The target is a bacterial acylphosphatase.

Target sequence: MKHLNIKIFGFVQGVNFRFFVEQKASELGIKGFVRNEPDGTVYVEAEAPDETLNKFVEFCKRGPTFAGVENTEIKESKFEHFSTFEIIG

Starting nanobody, numbered sequentially along the chain: EVQLVESGGGVVQPGGSLRLSCAASGFTISDYDSGWYRQAAGIERELIASISDRGIIMYVKSVKGRFTISRDNSENTMYLQMNSLRAEDTGLYYCAKQVDQSDRPPGGFIDAMNYWGQGTLVTVSS

Here is the predicted structure of the unmutated complex.
């Protein structure tokens, strides 16, 4: 089990990105949250086994149909024991 | 209940201008991502401009520099100012509000989840 902090850059707000992320998290059994940031990025924290997180990150790098992901920053951090996956906002 | 009502469509010559309005009720428009979509004959509905709950504005390439999205929060209304209109801008224009997590049907896909207005028709012809 790992905890990832994911910051997603590009044309990523106003394109249903948060719902896309929540749907993929639900399909994969991932816990955490996603939110829009004031700087125009989408921010995700996610907890799951390493292989599951690798799949999830690939979905975040692609994004939904109308998004234009330009870059992602990924950092591992301390496990927080999230019980749900939530859209914050 | 959540409602969105588009208005301001009409017939205009190429190079002309129109201003579309999207009157929202049942929610505060600035609390949600919202945007404008258009549907030309034989084409899927496409996003053209959006404004996020954080106020971040995005345009697709085909309208950037010609269209301006805005909100008037005191009137709970979103606008689309359309300038330098072209024949390819002809279509039915919809405003949309992104659903939140609590409103989503299980297994729904992104485009099916928006609350939509009825649409307003824009025709650009010489």
């Amino acid at each position: 089990m790992k905890h990832l902090n994911i910051k997603i850059f590009g044309f990523v707000q106003g394109v249903n990105f948060r719902f896309f992320v929540e749907q993929k998290a639900s399909e994969l059994g991932i816990k955490g949250f996603v939110r829009n940031e004031p700087d125009g990025t989408v921010y995700v924290e996610a907890e799951a086994p390493d292989e599951t997180l690798n799949k999830f990150v690939e979905f975040c790098k692609r994004g939904p149909t109308f998004a234009g992901v330009e870059n992602t920053e990924i950092k591992e951090s301390k496990f927080e024991h999230f019980s749900t996956f939530e859209i914050i906002g | 209940e959540v409602q969105l009502v588009e208005s301001g469509g009409g017939v205009v010559q190429p190079g002309g201008s129109l201003r579309l309005s999207c009157a929202a009720s049942g929610f505060t428009i600035s609390d949600y991502d919202s945007g404008w979509y258009r549907q030309a004959a034989g084409i899927e509905r496409e996003l053209i401009a959006s404004i996020s709950d954080r106020g971040i504005i995005m345009y697709v390439k085909s309208v950037k520099g010609r269209f301006t999205i805005s909100r008037d929060n005191s009137e709970n209304t979103m606008y689309l100012q359309m300038n330098s209109l072209r024949a390819e801008d002809t279509g039915l224009y919809y405003c949309a509000k992104q659903v939140d997590q609590s409103d989503r049907p299980p297994g729904g896909f992104i485009d099916a989840m928006n609350y939509w207005g009825q649409g307003t028709l824009v025709t650009v012809s010489s």

All structures and binding outcomes here are computational estimates, and none has been measured.

## Variant S50N

In the binder's CDR2, S50 rests against target G14 and hydrogen-bonds to its backbone. What does the mutation S50N do?

Result: It is predicted to be damaging, so the starting design remains the incumbent, the best so far. No reliable bound arrangement emerges. Asparagine can also form hydrogen bonds, but it may be too large this close to the target's backbone.

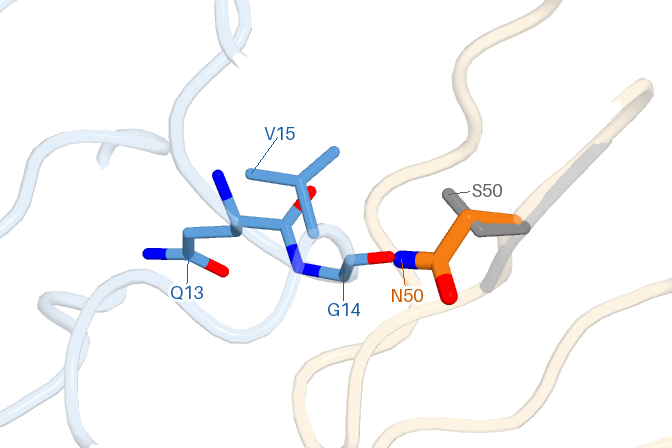
S50N overlaid on the earlier pose, with the old side chain gray, the new one orange and target Q13, G14 and V15 blue. Dashes in these pictures mark polar contacts in a single prediction; only those that persist from model to model count as bonds in the text.

## Variant Q98T

Binder Q98, in CDR3, lies against target N16. How does Q98T, with a shorter, branched polar side chain, compare?

Result: It comes out behind in the prediction, and the binder's placement becomes uncertain. Threonine probably lacks the reach to stand in for glutamine.

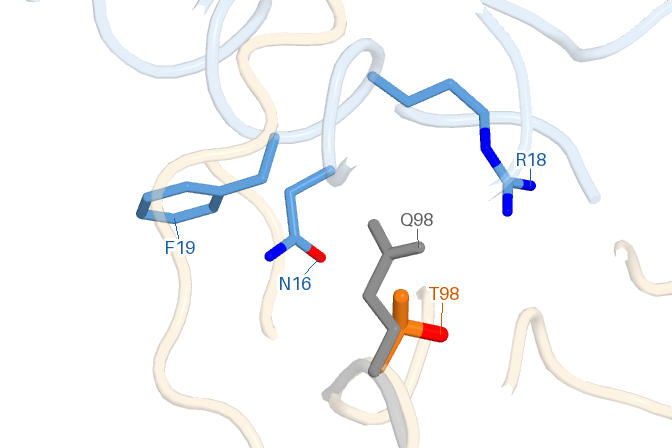
Q98T overlaid on the earlier pose, beside target N16, R18 and F19.

## Variant D53F

D53 in CDR2 forms a salt bridge with target R18 and a hydrogen bond with target N36. What follows when D53F puts an aromatic ring there?

Result: The mutation is expected to hurt, and it yields no dependable model of the complex. Phenylalanine can make neither polar interaction, which is the likely cost.

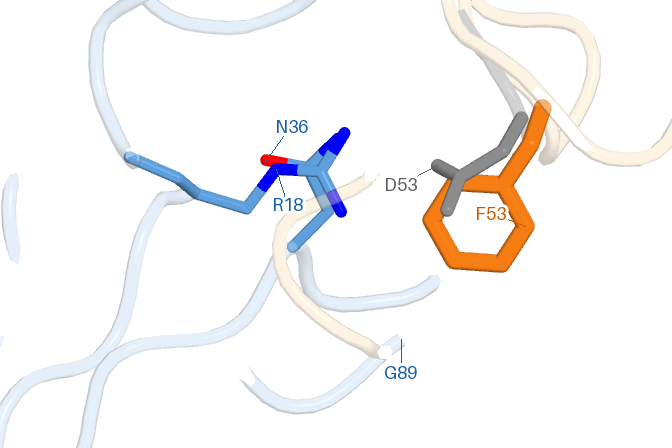
D53F superimposed on the earlier pose, with target R18, N36 and G89.

## Variant S50K

Return to binder S50 and its hydrogen bond to the backbone of target G14. How does S50K, bringing a long, flexible, positive side chain, fare?

Result: It is predicted to be harmful, with no convincing fit to the target. Asparagine and lysine differ in charge but are both larger than serine, which suggests that space is the constraint.

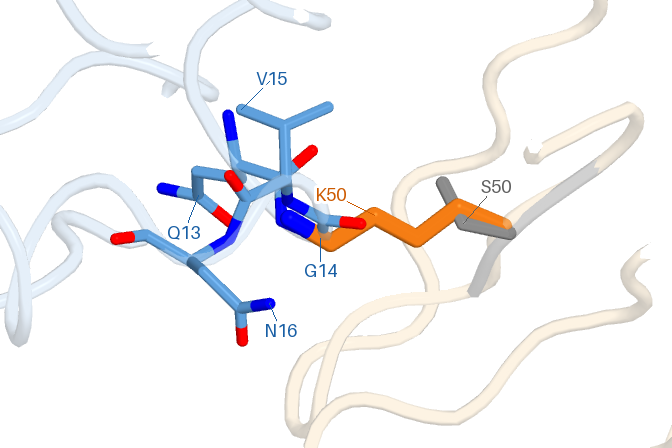
S50K overlaid on the earlier pose, beside target Q13, G14, V15 and N16.

## Variant R104Q

R104 in CDR3 leans on target F19 and forms a salt bridge with target E22. What happens when R104Q keeps it polar but removes the charge?

Result: This variant falls behind the incumbent in the prediction, and its contacts cannot be assigned with confidence. Losing the attraction to E22 is a plausible cause, though the shorter chain may also cover F19 less well.

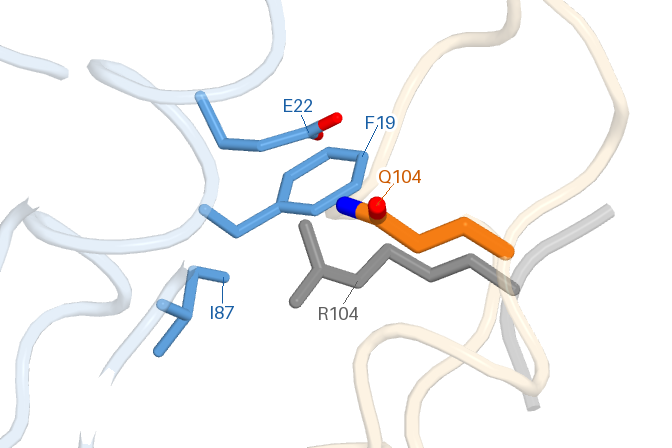
R104Q superimposed on the earlier pose, with target F19, E22 and I87.

## Variant M113Y

Binder M113, also in CDR3, touches target F19. What comes of M113Y, which exchanges a flexible chain for a ring bearing a hydroxyl?

Result: The mutation is predicted to be advantageous and is carried forward in a new incumbent. Y113 keeps the F19 contact, reaches target N16 and hydrogen-bonds to target Q23. Its broad ring probably covers this patch better.

Elsewhere, binder Y37 and E46 now meet target F66, and binder M58 meets target V15. Binder D33 loses its hydrogen bond to target N36, while binder R54 and Q98 stop packing against target E37 and N16, respectively. The effect may therefore extend beyond the ring.

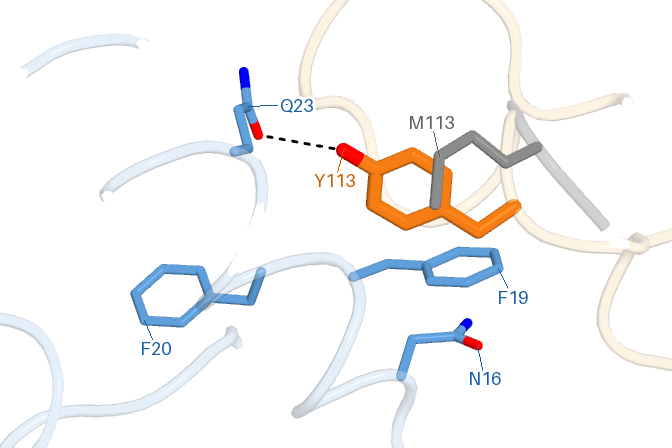
M113Y with target N16, F19, F20 and Q23.

## Variant Q98E

In this incumbent, binder Q98 hydrogen-bonds to target N16 and R18 and lies against F19. Q98E keeps nearly the same shape and adds a negative charge. Which way does the prediction move?

Result: The variant comes out far ahead and becomes the incumbent. E98 retains the N16 hydrogen bond and the F19 contact, and now forms a salt bridge with R18. Adding a complementary charge at the same reach likely explains the gain. Binder D33 also recovers its bond to target N36, binder R54 touches target E37 again, and binder N114 bonds to N16, while binder M58 leaves target V15.

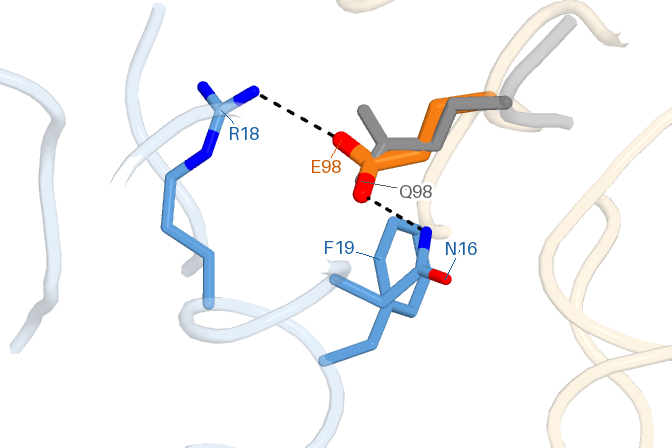
Q98E with target N16, R18 and F19.

## Variant S52T

S52 in CDR2 sits against target Q13 and hydrogen-bonds to it. S52T keeps the hydroxyl and adds a methyl group. What would you expect?

Result: It is predicted to be very damaging. T52 still touches Q13, but without the hydrogen bond. Binder D33 loses its bonds to target N36 and the G14 backbone, and binder D53 loses its salt bridge to target R18. The added branch seems to push a whole polar network out of alignment.

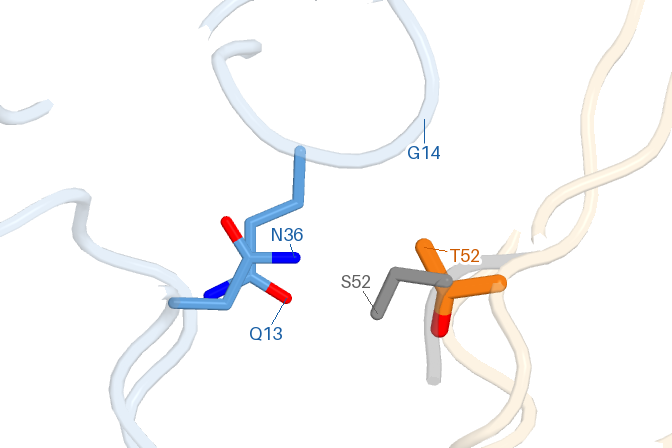
S52T with target Q13, G14 and N36.

## Variant R54G

R54 in CDR2 stretches across target Q13, N36, E37 and P38 and hydrogen-bonds to the N36 backbone. What does R54G do by removing the side chain?

Result: It is expected to hurt. G54 has no lasting contact with the target, and binder Q101 loses its hydrogen bond to the backbone of target I87. The lost coverage probably matters, and glycine may also loosen the loop.

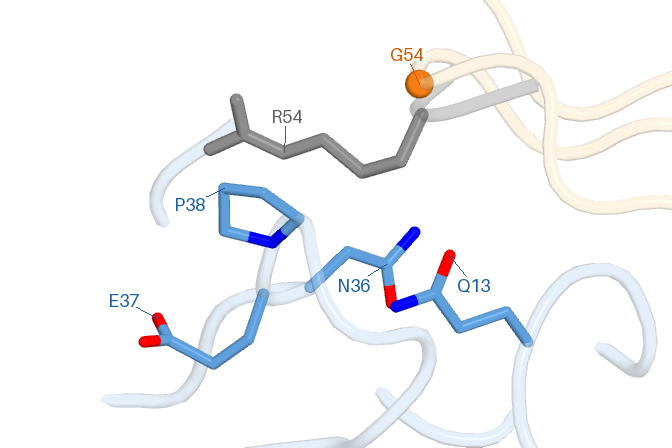
R54G with target Q13, N36, E37 and P38.

## Variant D31S

D31 in CDR1 makes no consistent contact with the target. Does removing its charge through D31S matter?

Result: The mutation is predicted to be tolerated, ranking about level, and the incumbent keeps D31. S31 does not engage the target either, which presumably explains the indifference.

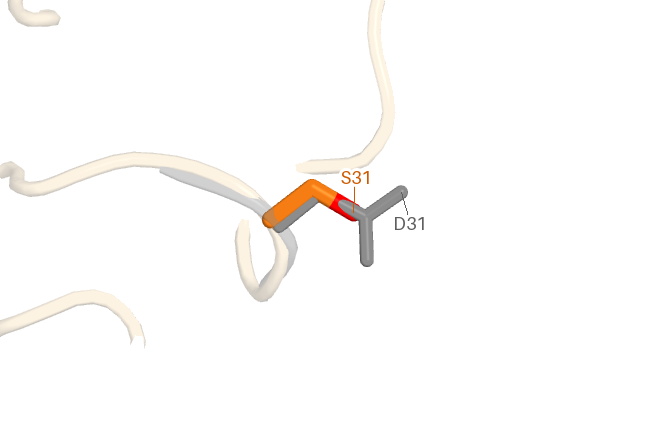
D31S, with no target residue near enough to draw.

## Variant D33R

Nearby in CDR1, D33 touches target G14, hydrogen-bonds to its backbone and to target N36, and forms a salt bridge with target R18. How does the charge reversal D33R turn out?

Result: It lands far behind in the prediction, without a trustworthy bound structure. Arginine probably repels R18 and crowds a site that accommodates the short aspartate.

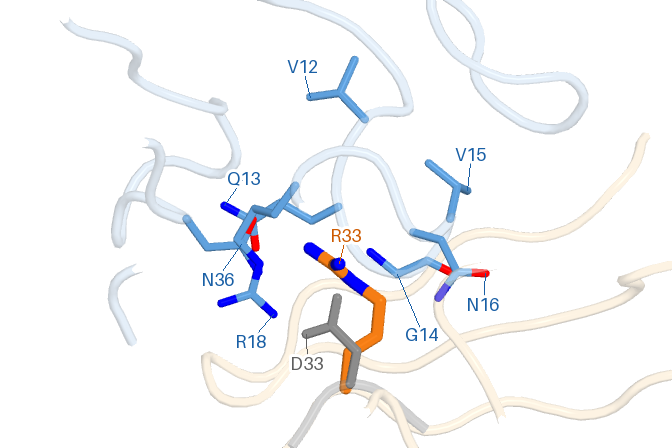
D33R overlaid on the earlier pose, among target residues including G14, N16, R18 and N36.

## Variant V99R

V99 in CDR3 rests on target F19. What happens when V99R replaces this small hydrophobic residue with a long, charged one?

Result: The mutation is expected to help, and it joins M113Y and Q98E in the incumbent. R99 only grazes F19, so the contacts do not explain the improvement.

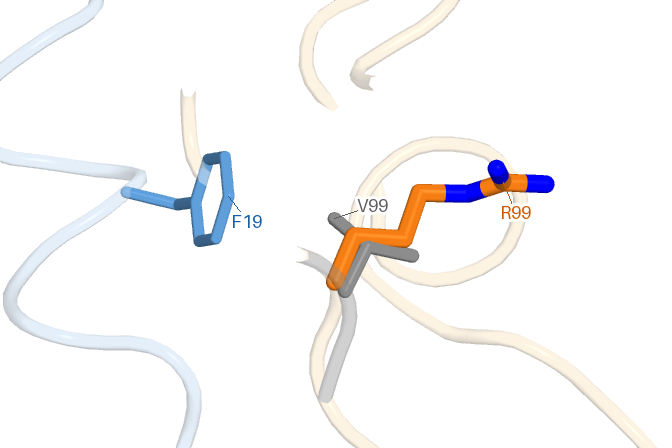
V99R beside target F19.

## Variant Y113F

Binder Y113 now lies against target N16 and F19. What is the effect of Y113F, which removes its hydroxyl?

Result: It is predicted to be harmless but brings no clear gain, so Y113 stays. F113 touches the same residues. The earlier hydrogen bond to target Q23 is already absent in the incumbent, and the ring appears to be what counts.

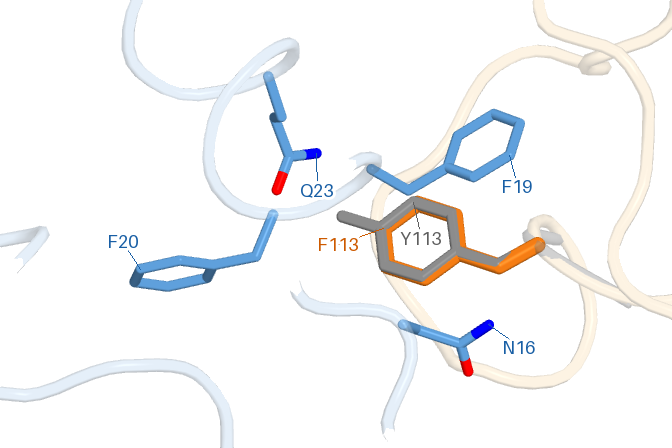
Y113F with target N16, F19, F20 and Q23.

## Variant E98F

Binder E98 pairs with target R18, hydrogen-bonds to N16 and touches F19. How does E98F, offering F19 an aromatic neighbour, compare?

Result: It is predicted to be very harmful, and no well-defined complex emerges. Any packing between rings apparently cannot make up for losing the salt bridge and hydrogen bond.

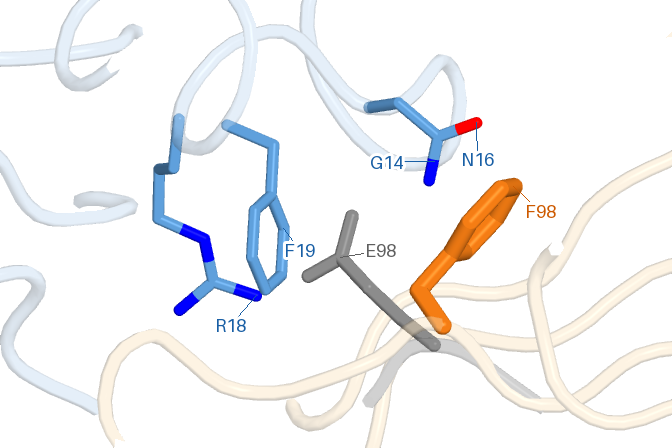
E98F superimposed on the earlier pose, with target G14, N16, R18 and F19.

## Variant F109G

F109 in CDR3 has no persistent contact with the target. What follows when F109G takes away its large ring?

Result: The prediction is essentially unchanged, and the incumbent retains F109. G109 merely brushes target Q23. The ring seems to contribute little to the modelled interface.

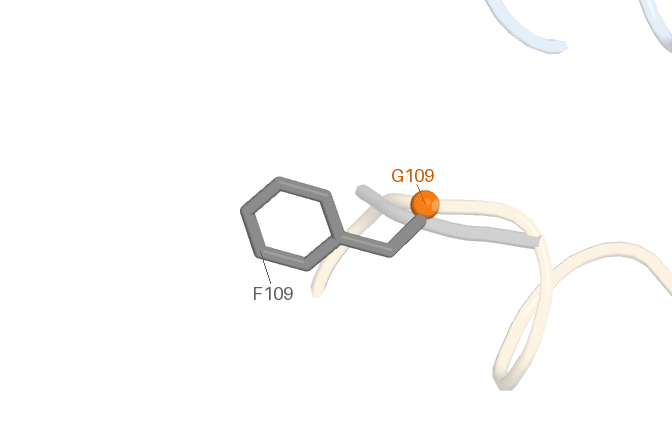
F109G, with no target residue close enough to show.

## Variant E98D

Consider binder E98 again, in contact with target N16, R18 and F19. E98D preserves the charge and shortens the chain by one carbon. Where does it rank?

Result: It comes out far behind in the prediction, with the binder's position unresolved. Charge alone seems insufficient, and the carboxylate probably needs glutamate's length to reach R18 and N16 together.

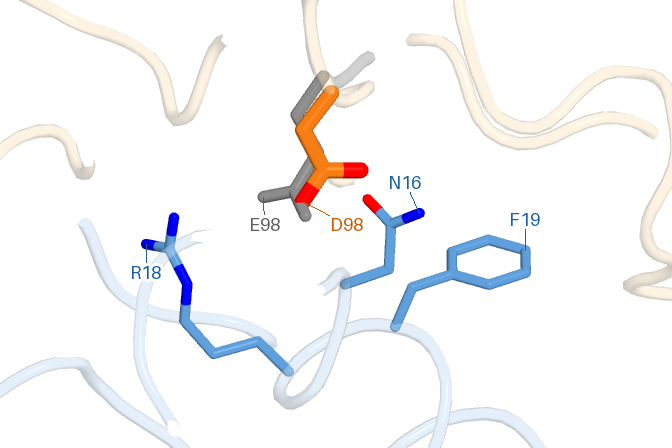
E98D with target N16, R18 and F19.

## Variant R54D

Binder R54 still spans target Q13, N36, E37 and P38, bonding to the N36 backbone. What does R54D do with a short acidic side chain?

Result: It is expected to hurt considerably. D54 hydrogen-bonds to Q13 and touches P38 but gives up N36 and E37, and binder I56 loses contact with Q13. As with glycine, lost reach is a likely cause, and repulsion from E37 may add to it.

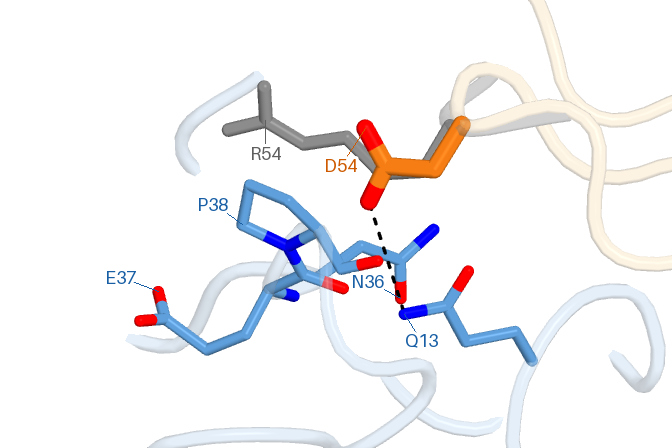
R54D with target Q13, N36, E37 and P38.

## Variant D53I

Binder D53 retains its salt bridge to target R18 and its hydrogen bond to target N36. How does D53I, with a branched hydrophobic side chain, fare?

Result: It is predicted to be highly damaging, and the binder cannot be placed reliably. Isoleucine and phenylalanine have different shapes yet both fall behind, pointing to the missing carboxylate as the probable cause.

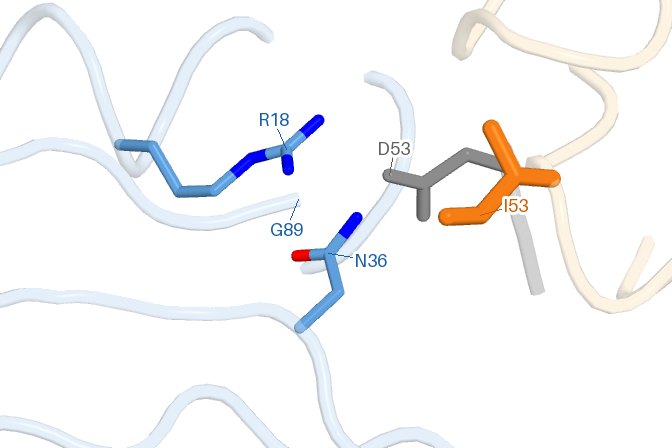
D53I overlaid on the earlier pose, with target R18, N36 and G89.

## The overall best design

The final incumbent carries Q98E, V99R and M113Y, and it comes out far ahead of the start in the prediction, with a confidently modelled interface.

Its sequence is: EVQLVESGGGVVQPGGSLRLSCAASGFTISDYDSGWYRQAAGIERELIASISDRGIIMYVKSVKGRFTISRDNSENTMYLQMNSLRAEDTGLYYCAKERDQSDRPPGGFIDAYNYWGQGTLVTVSS

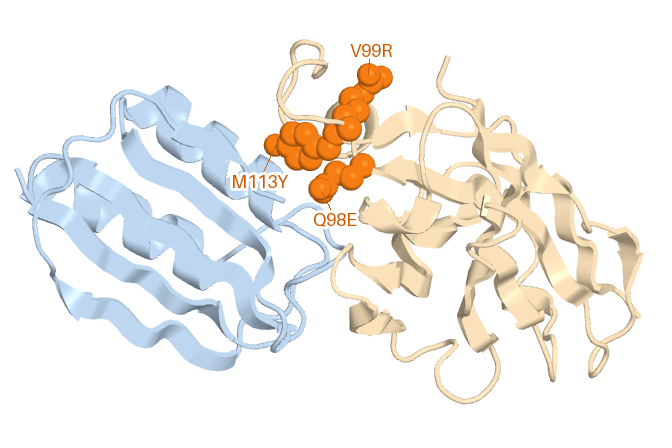
The whole final complex, with the target pale blue, the binder pale orange and the side chains that differ from the start as orange spheres.

## What does this target want from a binder?

The predictions favor acidic side chains around target R18: aspartate at binder positions 33 and 53, each also bonding to target N36, and glutamate at 98, which also reaches target N16. Beside target Q13 and G14, they favor small serines at binder positions 50 and 52, with a long arginine at 54 extending across target N36 to P38.

Around target F19, they favor an aromatic ring at binder position 113, either tyrosine or phenylalanine, and arginine at 104 to pair with target E22. Arginine is also preferred to valine at 99, for reasons that remain unclear. Binder Y37, L47 and I110 cover target F66, and binder Q101 bonds to the backbone of target F85 and I87, though no variant tests these positions. Binder positions 31 and 109 each tolerate the substitution tried.

The changes to avoid, as far as the predictions go, are added bulk at 50 or 52, shorter side chains at 54 or 98, loss of the positive charge at 104, and hydrophobic or positive replacements for the acids facing target R18.